Researcher: The target is imidazole glycerol phosphate synthase subunit HisH from Coriobacteriia.

Target sequence: MANAPTIAVIDYHKGNLSSVARGLARAGAEALVTDDPAQIRTADALVLPGVGSFYDAIAFMRESGQDEAVLDAVRGGAGVPFLGICLGLQLLFERGGEGVPTDGAAVESADSYGAGLAPGTVFEAEGRRWVRGLGLLHGSCTVLPSRRLKVPHVGWDQVHLTHSGSRHPLLQGFAEGTNVYFTHSYAVETDIDPSDAVALTHYARNFASVVCRGNLYGCQFHPEKSSAHGHQILENFVALARLSKGLE

Starting nanobody sequence: QVQLVESGGGLVQAGGSLRLSCAASGSIFRRYFMGWYRQAPGKQRELVAVIRDDGITSYADSVEGRSTISSDNAKNTVYLQLSSLKPEDTAVYYCNAFVTLPSNPNKLYDYWGQGTQVTVSS

The predicted pose of the binder on its target:
């Protein structure tokens, strides 16, 4: 008899995770909300939810050892599936600008993306301060332009699938142009590897709203708050977790 | 490196039609999307229509059923046909291209045109 995959919902103490956990449970997973690195390392798949600032989240993950646990779990040939939601998508990337301390020491980095720096490290590159993310995907997360627009981006907006996105198992049954719920002030820049951007959305600028590379996935919107269409993505992720575990 | 030039805007009566054109100059390695966006005074720039490199199209809800996006890939040109125009369609219409370049096929570039004014009178 096939068992439900255990999916760790990573708790870095920044919000209520009940909607994500209920969405995963409804999709057929054993959702485990946890801040414990040992549970992260042994889960069948990971969800990194998204609340708070880039710096606050990654700093907590570094202090608690969650950053290394995630990296241990997802890297290598047997890496488990990972889904980042909203801020959790952004933390996949090499650097972010949200919430970066303006005081204190920053490492000067010859590499613009802080290659070799631990997650949470503040560094300077290209005339500004950055925070090193998990560094699993190439790219930067920056603020949406606010000249004449309301920021944060709050509300329902369309997702436009790339050709690869329309064929990707994560997005099976998810139609081109579907509206999903967004609430974010930052988004990934166009410095992303084009093959990792599997869907795009426009608000203030164009940004990758879904990313996929190997076992790593991310949604800038909140699938757990996006009605049946968002639930479809959670179902697809649980299916990917079952396949990865060999449960079918 | 890539420049987008819009044309076809102007003044039109409510219920009328317009055809916008956007020509891309420069060398493109891979075209992920081209599309049309619009910005009315005091409002956010919003999607109108997008066409993917394999010809799949998508439309904003506000123009669904009365707009058609198409492409001529040999000319790197995208067209937007708007019909049953309403005063609410009054905006600057911008062409956008999400592409990679031969000089760096591993970097995504986001190009925007200067915009063309569409004004729909009652």
């Amino acid at each position: 008899m096939a068992n439900a995959p255990t999916i760790a919902v990573i708790d870095y103490h920044k919000g209520n995770l009940s909607s994500v956990a209920r969405g995963l449970a409804r999709a057929g997973a054993e959702a485990l909300v946890t801040d414990d690195p040992a549970q992260i390392r042994t889960a069948d798949a990971l969800v990194l939810p998204g609340v708070g600032s880039f710096y606050d989240a990654i700093a907590f993950m570094r202090e608690s050892g969650q950053d290394e646990a995630v990296l241990d779990a997802v890297r290598g040939g047997a890496g488990v599936p990972f889904l980042g939601i909203c801020l959790g998508l952004q933390l996949l990337f090499e650097r972010g600008g949200e919430g970066v301390p303006t005081d204190g020491a920053a490492v000067e980095s010859a590499d613009s993306y802080g290659a070799g720096l631990a997650p949470g490290t503040v560094f300077e590159a290209e005339g500004r301060r950055w925070v090193r993310g998990l560094g699993l995907l190439h790219g930067s997360c920056t603020v949406l332009p606010s000249r004449r627009l309301k920021v944060p981006h709050v509300g329902w907006d369309q997702v436009h699938l790339t050709h690869s996105g329309s064929r990707h198992p994560l997005l099976q049954g998810f139609a081109e142009g579907t509206n999903v719920y967004f609430t974010h002030s930052y988004a990934v820049e166009t410095d992303i590897d084009p093959s990792d951007a599997v869907a795009l959305t426009h608000y203030a600028r164009n940004f990758a709203s879904v990313v996929c590379r190997g076992n790593l996935y991310g949604c800038q919107f909140h699938p757990e708050k996006s009605s049946a269409h968002g639930h479809q993505i959670l179902e697809n992720f649980v299916a990917l977790a079952r396949l990865s575990k060999g449960l079918e | 490196q890539v420049q987008l030039v819009e044309s076809g805007g102007g003044l039109v009566q409510a219920g009328g039609s317009l055809r916008l054109s956007c020509a891309a100059s420069g060398s493109i390695f891979r075209r992920y999307f081209m599309g049309w966006y619009r910005q009315a005074p005091g409002k956010q720039r919003e999607l109108v229509a997008v066409i993917r490199d394999d010809g799949i199209t998508s439309y904003a809800d506000s123009v669904e059923g009365r707009s058609t996006i198409s492409s001529d890939n040999a000319k790197n040109t995208v067209y937007l046909q708007l019909s049953s125009l309403k005063p609410e369609d009054t905006a600057v219409y911008y062409c956008n291209a999400f592409v990679t370049l031969p000089s760096n096929p591993n970097k995504l570039y986001d190009y925007w045109g200067q915009g063309t004014q569409v004004t729909v009178s009652s």

Modeller: All structures and outcomes discussed here are computed, not measured.

Researcher: Numbering each chain sequentially, how does the nanobody mutant F33Y/F98V fare?

Modeller: It ranks far worse than the starting design, which remains the parent. F33 in CDR1 packs against the target's H160, T162 and L200, and F98 in CDR3 against its T190, L200 and N206. The mutant has no reliable pose. An added hydroxyl or a much smaller side chain could disturb the packing around L200, but neither is tested alone.

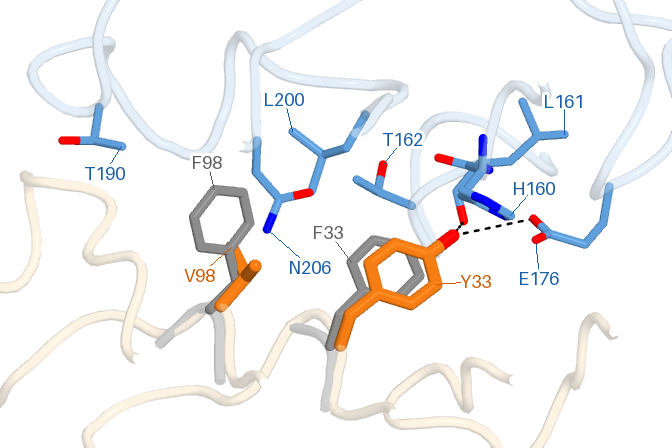
F33Y/F98V near target H160, T162, L200 and N206, with old side chains gray, new ones orange and target residues blue. These views use one predicted model apiece and draw its polar contacts as dashes; some don't hold up in repeat predictions, and the text doesn't count them.

Researcher: What about L108Y?

Modeller: It comes out far behind in the prediction. L108 in CDR3 rests on the target's P194, whereas with tyrosine the nanobody cannot be placed confidently. A bulky ring with a polar tip may fit poorly there.

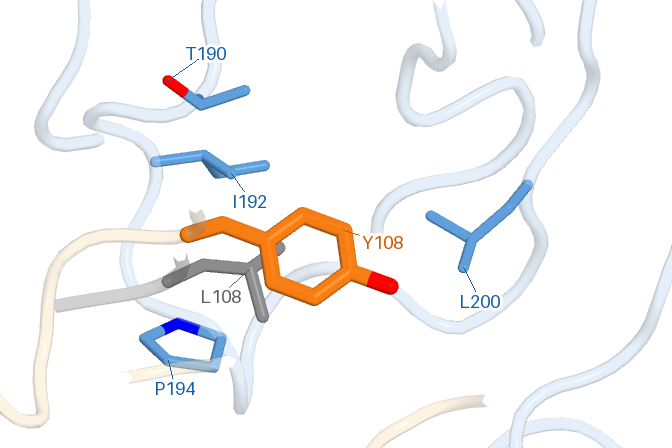
L108Y beside target T190, I192 and P194.

Researcher: And R52S/N96M?

Modeller: This pair is far inferior by the score, with no dependable pose. R52 in CDR2 hydrogen-bonds to the target backbone at L161 and T162 and lies against T162 and H163. N96 in CDR3 hydrogen-bonds to target N206. Serine is probably too short to replace arginine, and methionine lacks asparagine's amide, so either could be responsible.

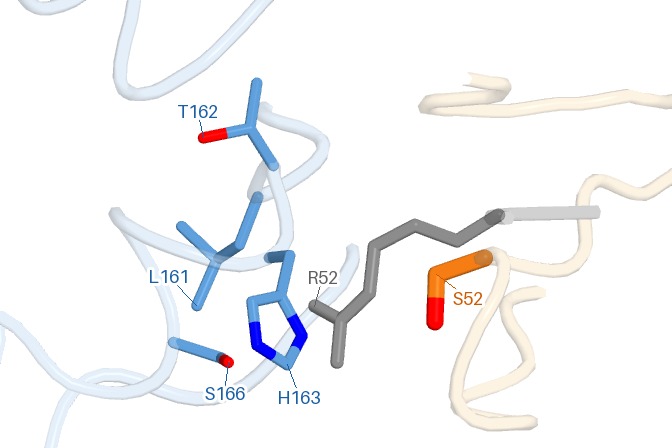
R52S near target L161, T162 and H163.

Researcher: What does K107R do?

Modeller: The modelled interface improves, and this becomes the parent. Lysine at this CDR3 position only grazes the target's T190 and P194, while arginine packs against D191. Its broad, positively charged end plausibly suits that acidic loop residue.

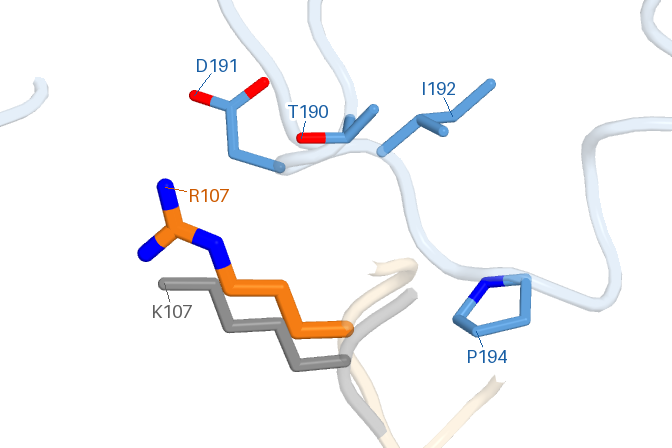
K107R with target T190, D191 and P194.

Researcher: How about Y32F/F98I?

Modeller: It ranks better, and both mutations are carried forward. In CDR1, Y32 touches target T162, and phenylalanine contacts P194 as well. I98 keeps L200 and N206 but gives up T190. Meanwhile, the binder's L108 gains packing on I192 and loses a backbone hydrogen bond to T190. The nonpolar surfaces may fit together better, though I cannot credit either mutation separately.

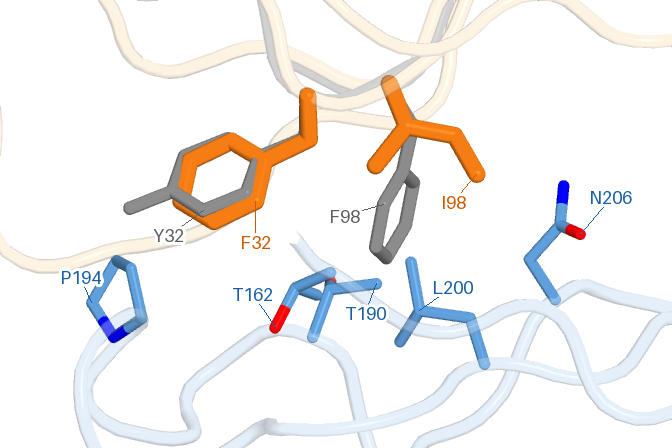
Y32F/F98I among target T162, P194, L200 and N206.

Researcher: What happens with L108S?

Modeller: The modelled interface deteriorates sharply, leaving no trustworthy pose. The parent's L108 packs on target T190, I192 and P194, and its backbone hydrogen-bonds to that of T190. Serine could offer the same backbone but little nonpolar surface. Taken with the tyrosine result, this suggests a site suited to a medium-sized aliphatic side chain.

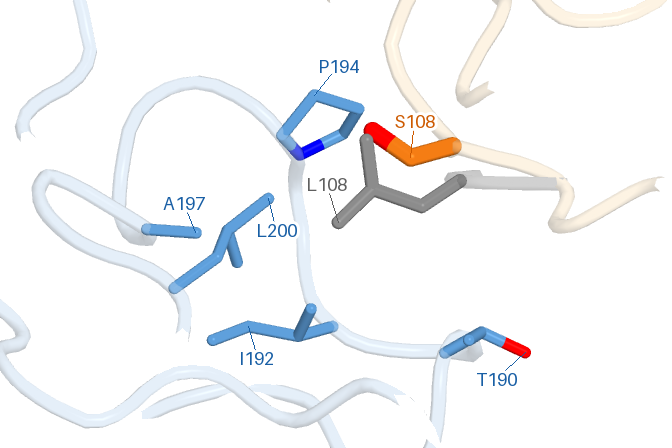
L108S near target T190, I192 and P194.

Researcher: And F33L?

Modeller: It ranks about level, so the parent keeps F33. Leucine retains the target's H160 and L200 but loses L161 and T162, and the binder's R52 loses its hydrogen bond to the T162 backbone. An aromatic ring seems dispensable provided a hydrophobic side chain still covers H160 and L200.

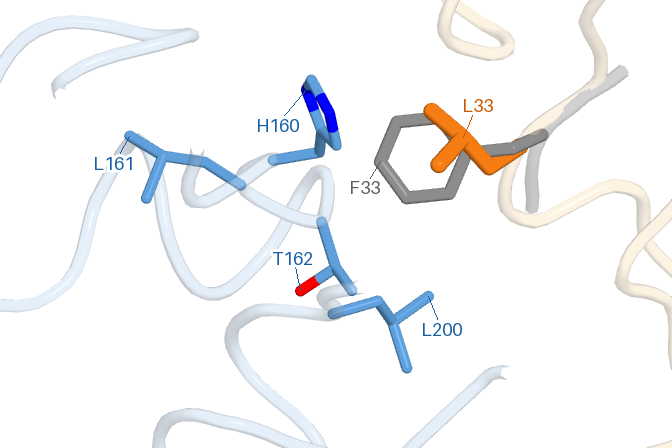
F33L with target H160, L161, T162 and L200.

Researcher: How does V50K/I56Y compare?

Modeller: It comes out ahead in the prediction and becomes the parent. Both CDR2 positions keep their target partners: lysine packs on H160 as valine does, and tyrosine on E176 as isoleucine does. Elsewhere in the binder, D54 gains packing on H163, F33 loses L161, and R52 loses its bond to the T162 backbone. The larger side chains may cover the surface better, but the contacts give no clear explanation.

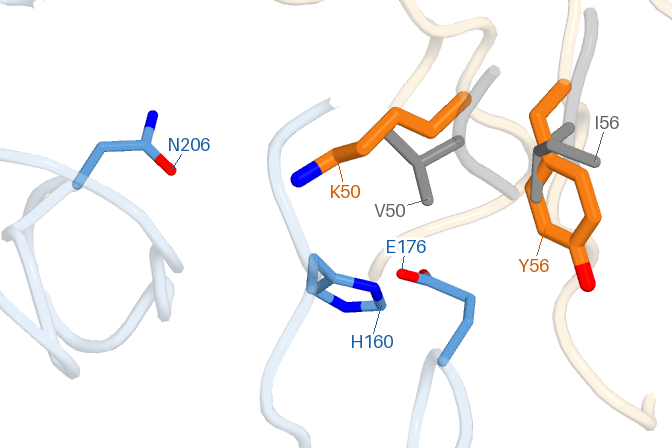
V50K/I56Y beside target H160 and E176.

Researcher: What about L108Y/D110Q?

Modeller: That ranks far worse, and no convincing complex emerges. It replaces both the leucine lying against target T190, I192 and P194 and the CDR3 aspartate that packs on and hydrogen-bonds to N206. L108Y is already very unfavorable alone in an earlier parent, so this says little about glutamine.

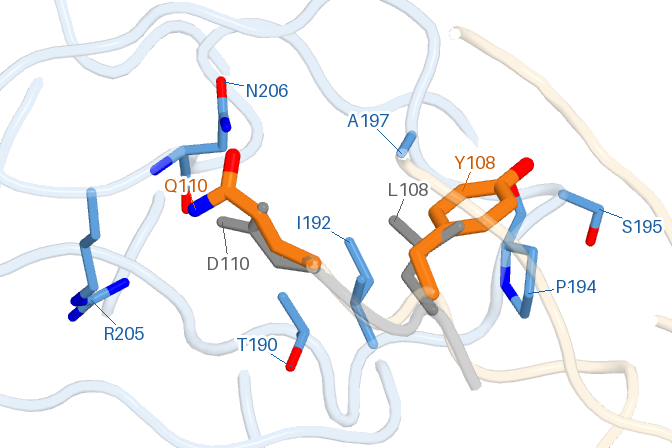
L108Y/D110Q near target T190, I192, P194 and N206.

Researcher: And T100Y/D110H?

Modeller: By the score it is far inferior, with the binder's placement uncertain. T100 in CDR3 sits against target P194, where tyrosine might be too large. Histidine might also fail to reproduce D110's hydrogen bond to N206. The two effects cannot be separated.

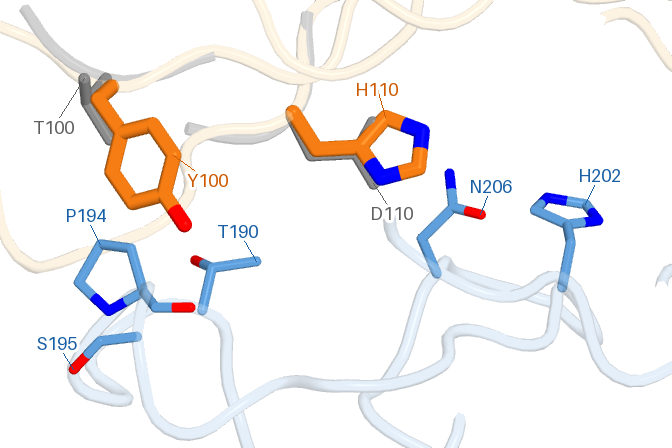
T100Y/D110H near target P194 and N206.

Researcher: What if valine returns, with K50V?

Modeller: The mutant falls far behind in the prediction, so lysine stays. K50 packs on target H160, and the reverted design has no reliable pose. Yet valine makes that same contact in earlier parents, which have I56. Lysine therefore seems to matter in this background, with Y56, for reasons the contacts do not reveal.

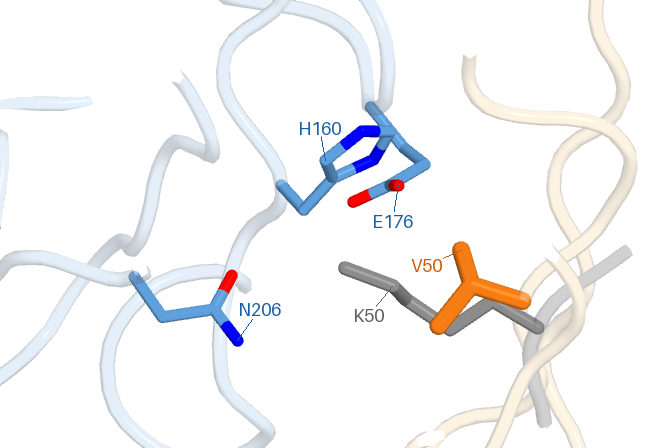
K50V with target H160 and E176.

Researcher: How does F32I fare?

Modeller: It is superior by the score and takes over as the parent. Phenylalanine packs on target T162 and P194, whereas isoleucine only brushes T162, and the binder's D54 loses a hydrogen bond to H163. These losses do not explain the gain, but they suggest that position 32 need not pack closely against the target.

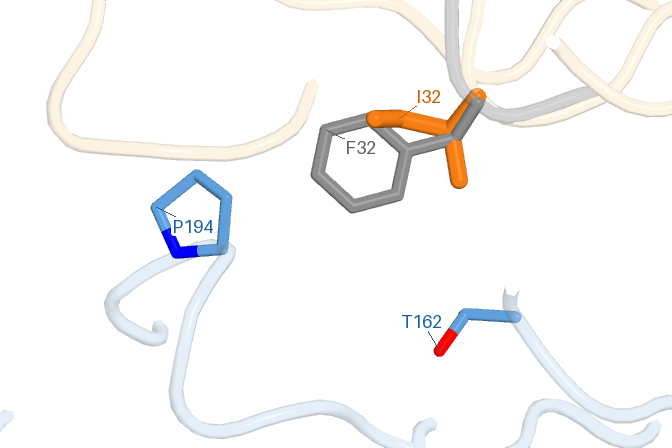
F32I near target T162 and P194.

Researcher: What about Y56R/D110A?

Modeller: The modelled interface deteriorates badly, and the pose is unresolved. Y56 packs on target E176, and although arginine could in principle pair with that glutamate, no benefit shows in this combination. Alanine removes the side chain that hydrogen-bonds to N206. Every mutant changing D110 ranks far worse, but each carries another mutation too.

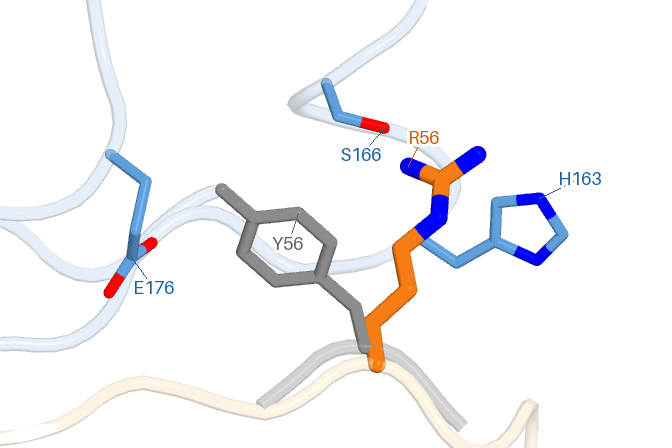
Y56R near target H163 and E176.

Researcher: And D54Y/T100Y?

Modeller: It ranks far worse, without a credible pose. D54 in CDR2 lies against target H163, and T100 against P194, so large rings could crowd either site. Both mutants containing T100Y fare badly, which casts suspicion on it without isolating it.

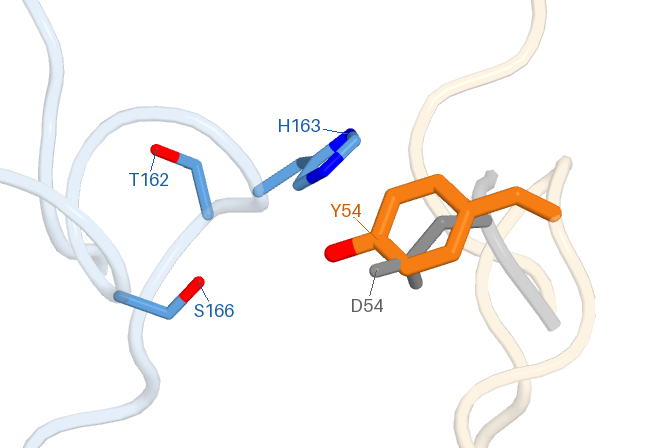
D54Y near target T162, H163 and S166.

Researcher: Which design is best overall?

Modeller: The one carrying Y32I/V50K/I56Y/F98I/K107R. It ranks far better than the start, and its predicted interface is confident.

Final sequence: QVQLVESGGGLVQAGGSLRLSCAASGSIFRRIFMGWYRQAPGKQRELVAKIRDDGYTSYADSVEGRSTISSDNAKNTVYLQLSSLKPEDTAVYYCNAIVTLPSNPNRLYDYWGQGTQVTVSS

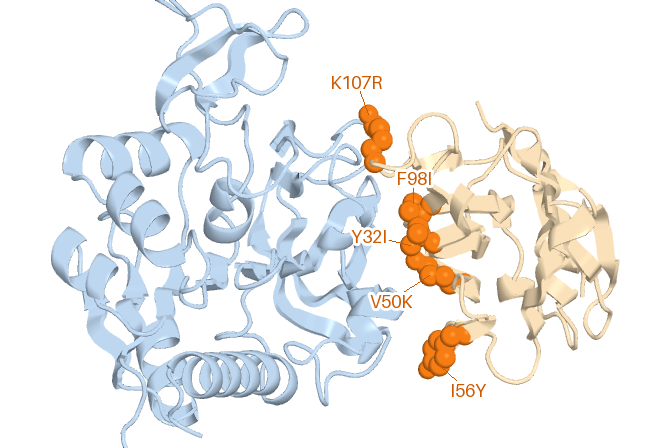
The whole final complex, with the target pale blue, the binder pale orange and side chains that differ from the start as orange spheres.

Researcher: What does this target want from a binder?

Modeller: The predictions favor leucine at binder position 108 against target T190, I192 and P194, with arginine at 107 packing on D191 and hydrogen-bonding to T190. Around target H160 and L200, they favor phenylalanine or leucine at 33, lysine at 50 and isoleucine at 98, with Y56 against E176. K50 has direct support from its reversion, while Y56 and I98 enter only in pairs. Isoleucine is preferred to phenylalanine at 32.

The best model also keeps hydrogen bonds from binder R52 to the target's L161 backbone, from S58 to E176, and from N96 and D110 to N206. Its framework residues Y37 and W112 pack on H202, and Q44 on L149, though these are never varied.

The predictions argue most directly against tyrosine or serine at 108, and against valine at 50 alongside Y56. More tentatively, since the evidence comes from paired mutations, they discourage large rings at 54 or 100 and the replacement of R52, N96 or D110.